Mutating a minibinder against a bacterial nuclear transport factor 2 family protein

The surface covered by this binder was a hollow formed by strands and helices, with a loop along one rim. Aromatic and aliphatic side chains lined it, mixed with polar and acidic groups. It belonged to a bacterial nuclear transport factor 2 family protein, of which the sequence below may be a single domain, and the binder was a three-helix miniprotein of 63 residues.

Target sequence: MNDNEMSNLITSYIEAYNDFDVEGMLRLLHEKVVFRNISNGVVDTETKGIEEFRMLAEQSAKLFAQRRQTIKEMTIDGDRAEIEIDYVGTPAIDLPNGLKAGETIRLGGKSIFYVKNGKIIVLEDHS

Starting binder sequence: DVDEIIEQFEELFERFPALSRYFKRRLKRIREVREREEDGGSEEVEELLEELIESFRKFLRSI

Folding the sequences together gives this model.
């Protein structure tokens, strides 16, 4: 894919996420997609394949009344893209350790996308 | 209170089983350490729980 096509793919994924459009996210993923959440160099969460990703994404979306990732930087190198994001979210329910429904959560992070045949095949969220 | 936070995570994971798959091992470890109930175990439980809380917060922005 050229850089414009890569940028459009990643931007579309983030827009679907922000719109709570799980099906829109899934349409941009390869059937064999691997998702990893990596915290301090340790893989905390992994899904393998589209169905595991769907289950996690659907349940995670229910935790929030509002969520928004804003892309701050994007670097594209071949079939690899890296974004830096600012996250703002509002839980829909009380979450563990005193995080109340309606309160604002603000986080930063990095996401790395690998693309195959015009679809996201690996997504790594680093924190 | 350590026990209260552990129960909050357990209740969350009962409602959202897909979330529990990825944090279940860590929560089971915390419960095992808590069941030993020694002075040193209390400090270890707090440390493990803080790590779980941090990982969970970072995870919230992911999916």
């Amino acid at each position: 894919m050229n850089d414009n096509e890569m940028s459009n793919l990643i931007t579309s994924y983030i827009e679907a996420y922000n719109d709570f459009d799980v099906e829109g996210m899934l349409r941009l993923l390869h059937e064999k997609v691997v998702f990893r959440n990596i915290s301090n160099g340790v893989v905390d969460t992994e899904t393998k394949g589209i169905e595991e990703f769907r289950m996690l994404a659907e349940q995670s979306a229910k935790l929030f009344a509002q969520r928004r990732q804003t892309i701050k930087e994007m670097t594209i190198d071949g079939d690899r893209a890296e974004i830096e994001i600012d996250y703002v979210g509002t839980p829909a329910i009380d979450l563990p350790n005193g995080l109340k429904a309606g309160e604002t959560i603000r986080l930063g992070g990095k996401s790395i996308f690998y693309v195959k045949n015009g679809k996201i095949i690996v997504l790594e969220d680093h924190s | 209170d350590v026990d209260e936070i552990i129960e909050q995570f357990e209740e969350l994971f009962e409602r959202f089983p897909a979330l529990s798959r990825y944090f279940k091992r860590r929560l089971k470890r915390i419960r095992e350490v808590r069941e030993r109930e020694e002075d040193g175990g209390s400090e270890e439980v707090e440390e493990l729980l803080e790590e779980l809380i941090e990982s969970f917060r970072k995870f919230l922005r992911s999916i």

All structures and all shifts in binding described here came from computation, and none from experiment. Each trial mutated the parent, meaning the best binder so far, and its mutations were carried forward only if the variant scored above that parent.

Trial 1 made L12F in the binder's first helix, where the leucine rested against P96 of the target's rim loop. The variant scored level with the parent and was not kept. The phenylalanine also reached target L63 and L95, but binder F16 lost touch with target Q59 and K62, and binder Q8 lost a hydrogen bond to the loop. The gains and losses may have cancelled.

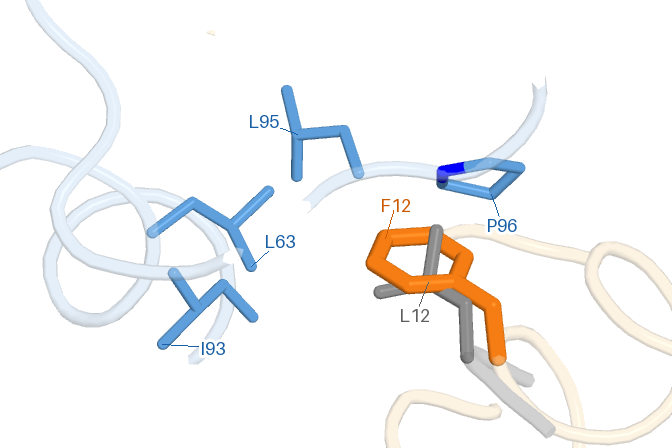
L12F, with the old side chain in gray, the new one in orange, and target L63, I93, L95 and P96 in blue. Here and below, any dashes link polar atoms that lie close in one sampled model; a bond that most other predictions lack is treated as absent in the text.

Trial 2 replaced the same leucine, beside target P96, through L12Y. This scored far below the parent. The tyrosine touched target L95 and P96 but not L63. Since phenylalanine had been tolerated, the likely problem was the added hydroxyl, which is costly to bury among nonpolar groups without a hydrogen-bond partner.

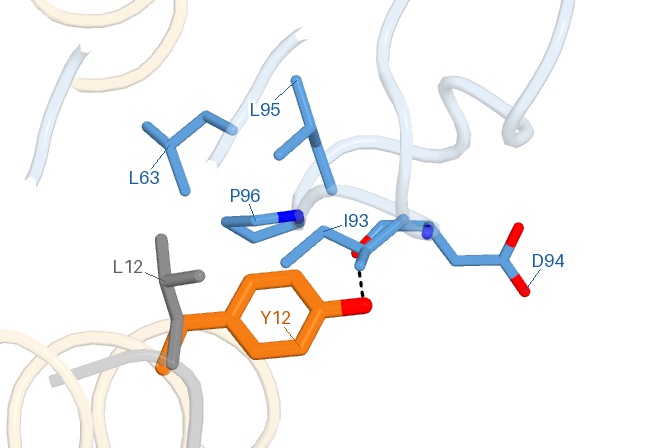
L12Y beside target L63, L95 and P96.

Trial 3 combined Q8E/I53A. Binder Q8 lay against target P96 and hydrogen-bonded to the backbone of target N97, a residue also touched by I53 in the binder's third helix. The pair scored above the parent and was carried forward. Both new residues kept the same partners, so the contacts did not explain the gain, and neither mutation could be credited alone.

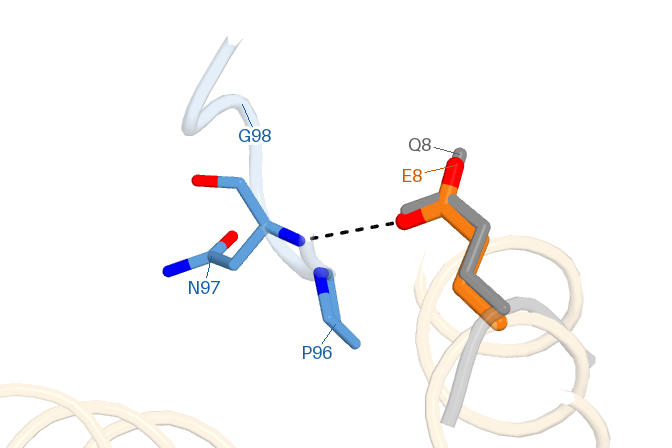
Q8E with target P96, N97 and G98.

Trial 4 placed A18P/R21N in the second helix. Binder A18 touched target M55 and Q59, with a backbone hydrogen bond to the latter, while binder R21 formed a salt bridge with target E52. The result scored far below the parent. The proline touched only Q59, without the hydrogen bond, and the asparagine found no lasting partner. Proline has no backbone NH to donate, which made it a plausible cause, although it was not tested alone.

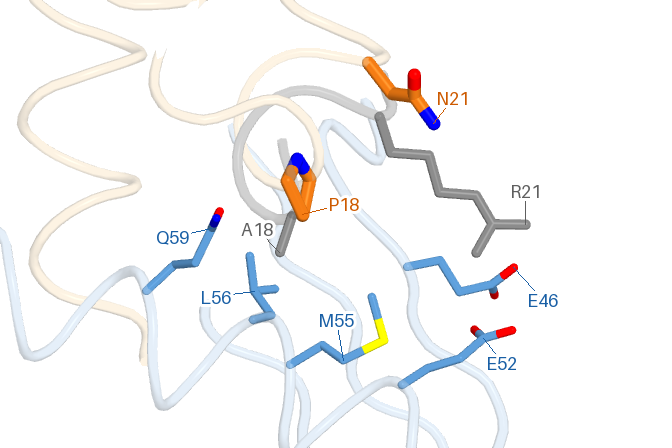
A18P/R21N near target E52, M55 and Q59.

Trial 5 tried E8N/F9V. Both binder residues leaned on target P96, and E8 also bonded to the backbone of target N97. Together the mutations scored far below the parent. The asparagine made no stable contact, while the valine still touched P96. Shortening two neighboring side chains probably loosened the fit against the rim loop.

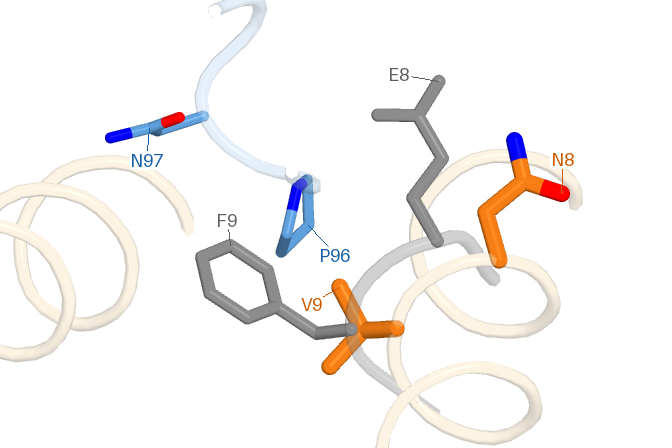
E8N/F9V beside target P96 and N97.

Trial 6 introduced L49F at a third-helix position that had no regular contact with the target. It scored below the parent. The ring only grazed target N97, and binder A53 lost its contact with that residue, suggesting that the extra bulk disturbed the local fit for little return.

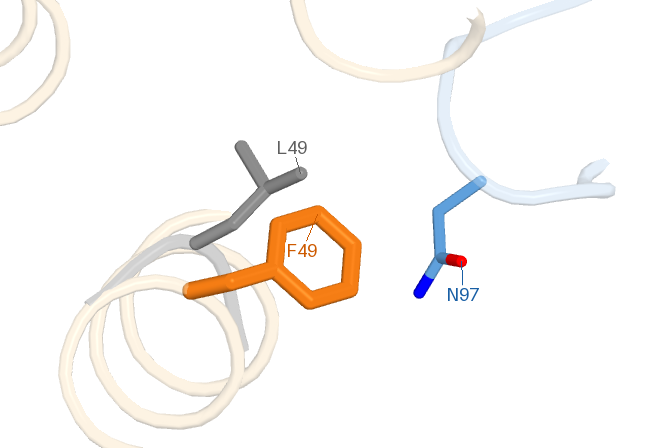
L49F and target N97.

Trial 7 made R21T/L60M, changing the arginine paired with target E52 and a leucine seated against target F64 and L95. The variant scored about even with the parent, which stayed in place. The threonine met target T45 and E46 and bonded to the E46 backbone, while the methionine added target L99 and I105 to the leucine's partners. These contacts may have offset the missing salt bridge, or the bridge may have been worth little.

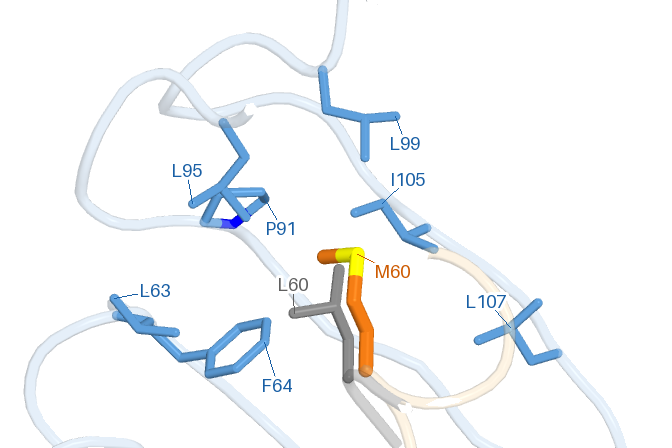
L60M among target F64, L95, L99 and I105.

Trial 8 reversed a charge with K58E, where the binder's lysine lay against target S127. The mutant scored below the parent. The glutamate still touched S127, so that contact offered no explanation. One possibility was that a negative charge was less welcome near a target surface already carrying acidic groups.

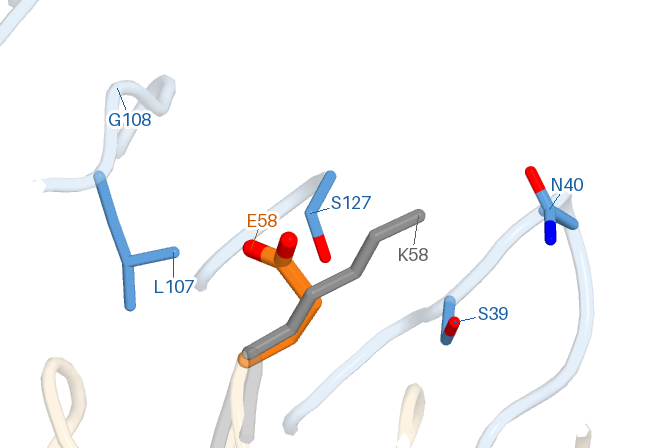
K58E near target S39, N40 and S127.

Trial 9 paired E8Y/F23E. Binder E8 engaged target P96 and N97, whereas binder F23 only brushed target D44 and T45. This design scored far below the parent. The tyrosine lay along target D94, L95 and P96, bonding to the backbone of D94 in place of N97, and the new glutamate sat close to target D44. Repulsion between those acids was a likely cost, though the altered loop contact may have contributed.

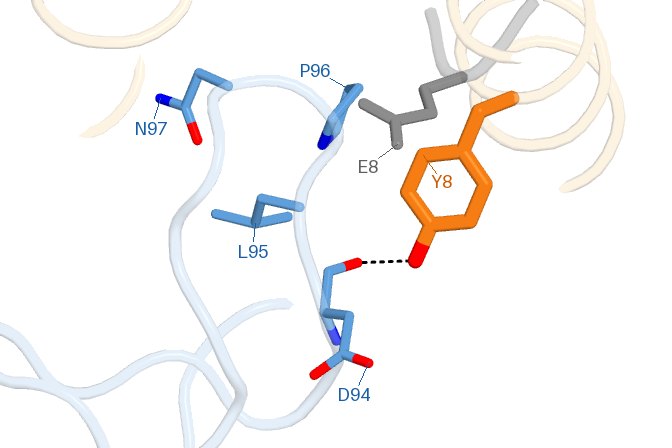
E8Y alongside target D94, L95, P96 and N97.

Trial 10 tested F9M/R57V, replacing the binder's phenylalanine on target P96 and an arginine in marginal contact with target L107. The combination scored below the parent. The methionine stayed on P96 and the valine reached target L99 and I105, but binder I5 and E8 lost their contacts with the rim loop. Those losses may have outweighed the new nonpolar packing.

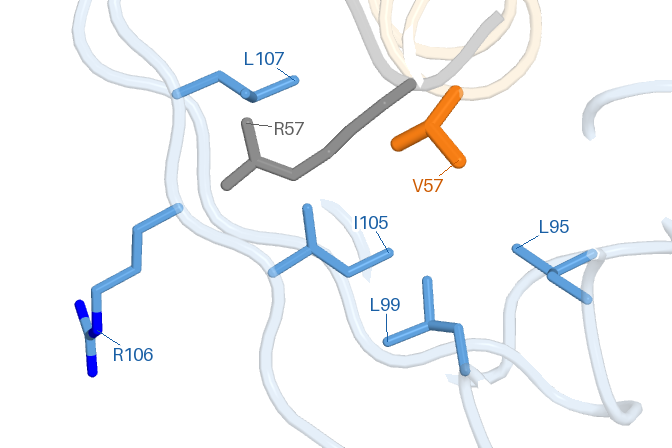
R57V with target L99, I105 and L107.

In trial 11, F9M/Y22S changed that phenylalanine again, along with a binder tyrosine that covered target D44, T45 and E46 and hydrogen-bonded to E46. It scored below the parent. The methionine retained target P96, while the serine made only a hydrogen bond to T45. Removing a broad ring from the target's strand probably hurt, but a cost from F9M could not be excluded.

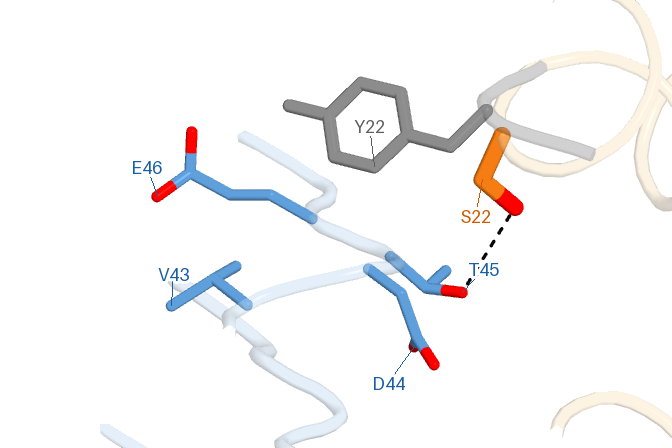
Y22S beside target D44, T45 and E46.

Trial 12 made F9M/R61W. Binder F9 rested on target P96, and binder R61 reached into the hollow among target I85, Y87, L107 and G109. The arginine formed a salt bridge with target D125 and hydrogen bonds to target S111 and the backbones of K110 and H126. The variant scored far below the parent. The tryptophan still touched Y87 and L107 but made none of those polar links. The methionine kept P96, though binder I5 and E8 came away from the loop. Loss of the arginine's network was the likeliest cause, since the other designs containing F9M had fallen less.

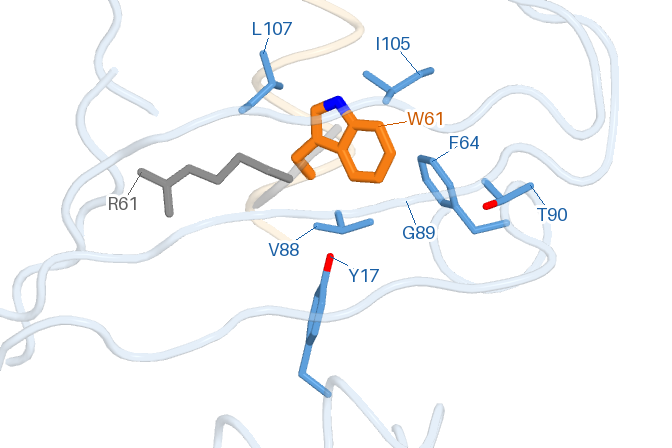
R61W with target Y17, F64, I105 and L107.

Trial 13 used R21Y alone to replace the binder's partner for target E52. It scored much the same as the parent and was set aside. Like the earlier threonine, the tyrosine settled on target T45 and E46 and bonded to the E46 backbone. The salt bridge thus appeared replaceable, at least when another contact took its place.

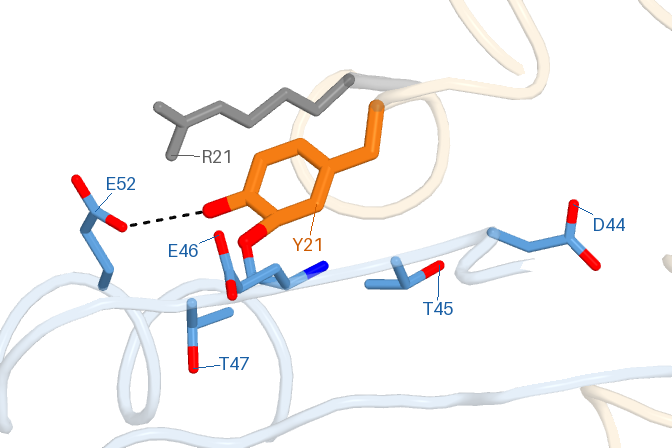
R21Y near target T45, E46 and E52.

Trial 14 introduced L12M/A18T. In this parent, binder L12 touched target L95 and P96, and binder A18 sat against target M55 and Q59. The pair scored below the parent. The methionine lost L95, while the threonine kept the alanine's contacts and added target L56. Poorer loop packing, or a branched threonine less suited to a helix, could have been responsible.

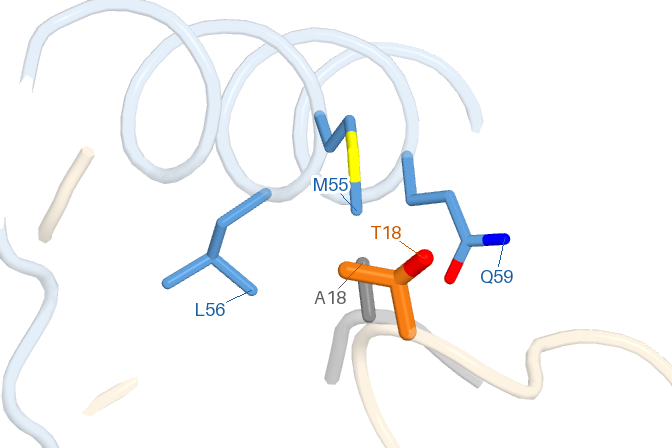
A18T against target M55, L56 and Q59.

Trial 15 altered the binder's C-terminus with S62G/I63V. The serine touched target F35 and hydrogen-bonded to target N37 and D125. The isoleucine touched target L56 and S60, and its backbone bonded to target R67. This variant scored above the parent and replaced it. The glycine bonded to D125 through its backbone, and the valine nestled against target F35, F53 and L56. Smaller residues may have let the tip sit more comfortably in the hollow, although isoleucine had reached the same patch in the starting design, and the two mutations were not separated.

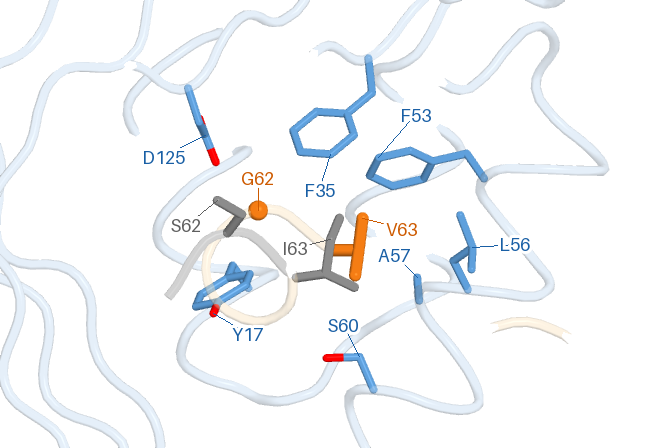
S62G/I63V among target F35, F53, L56 and D125.

Trial 16 made L19F in the binder's second helix, where the leucine contacted target Q59 and L63. It scored above the parent and was kept. The phenylalanine retained both neighbors and extended to target L56 and S60. The larger ring probably covered this face of the target's helix more fully, and here the gain could be assigned to a single mutation.

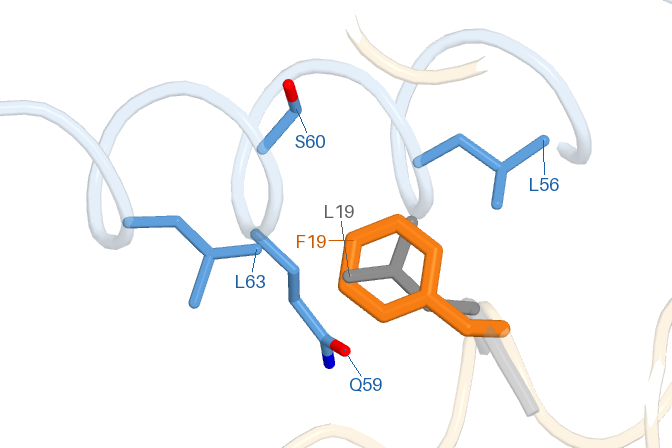
L19F with target L56, Q59, S60 and L63.

Trial 17 combined E8H/F16K. Binder E8 held target P96 and the N97 backbone, and binder F16 lay among target Q59, L63 and I93. The design scored below the parent. The histidine shifted its hydrogen bond to the backbone of target D94, as tyrosine had, and the lysine kept only Q59. Taking an aromatic ring away from L63 and I93 was a plausible cost, though the histidine may have shared in it.

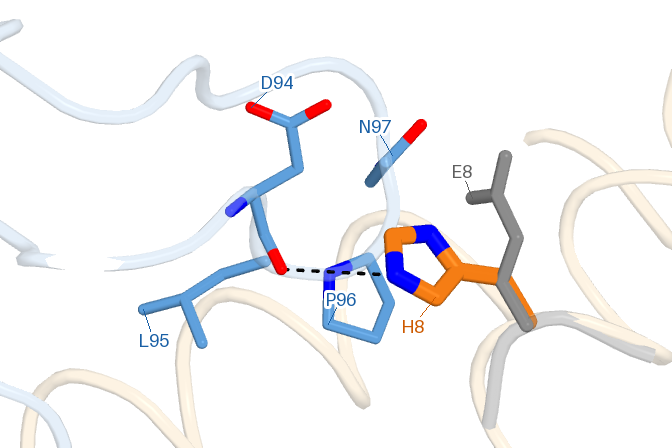
E8H beside target D94, L95, P96 and N97.

The best design overall came from trial 16 and carried Q8E/L19F/I53A/S62G/I63V. It scored far above the starting binder, and its interface was predicted with confidence.

Final binder sequence: DVDEIIEEFEELFERFPAFSRYFKRRLKRIREVREREEDGGSEEVEELLEELAESFRKFLRGV

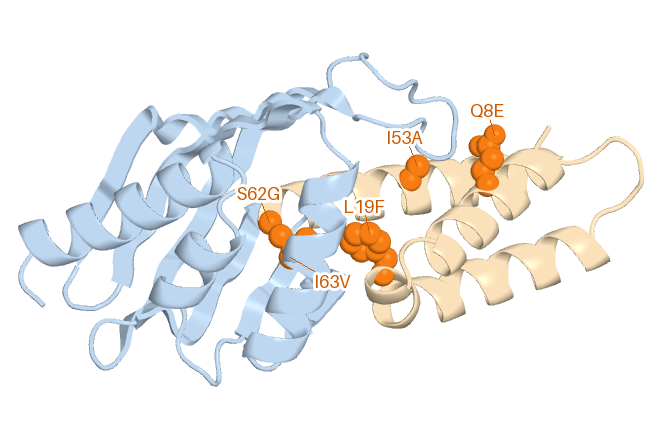
The final complex, with the target in pale blue, the binder in pale orange, and side chains that differ from the start as orange spheres.

Taken together, the predictions favored a binder whose third helix ended inside the hollow, with R61 paired with target D125 and nonpolar side chains at binder positions 59, 60 and 63 against target F35, F53, L56 and F64. A compact tip of G62 with V63 was preferred. On the target's helix, they favored phenylalanine at binder position 19, flanked by an aromatic F16 and a small A18, while binder Y22 covered the neighboring strand. At the rim loop, the favored binder set was E8 with A53, supported by nonpolar F9 and L12 on target P96.

Binder position 21 tolerated tyrosine, and position 12 phenylalanine, but extra contacts alone did not ensure stronger predicted binding. The single mutations to avoid were L12Y, L49F and K58E. With less certainty, because these changes came in pairs, the predictions also disfavored replacing binder R61, removing the rings at binder positions 9, 16 or 22, exchanging E8 for asparagine, tyrosine or histidine, putting proline or threonine at position 18, and placing an acid beside target D44.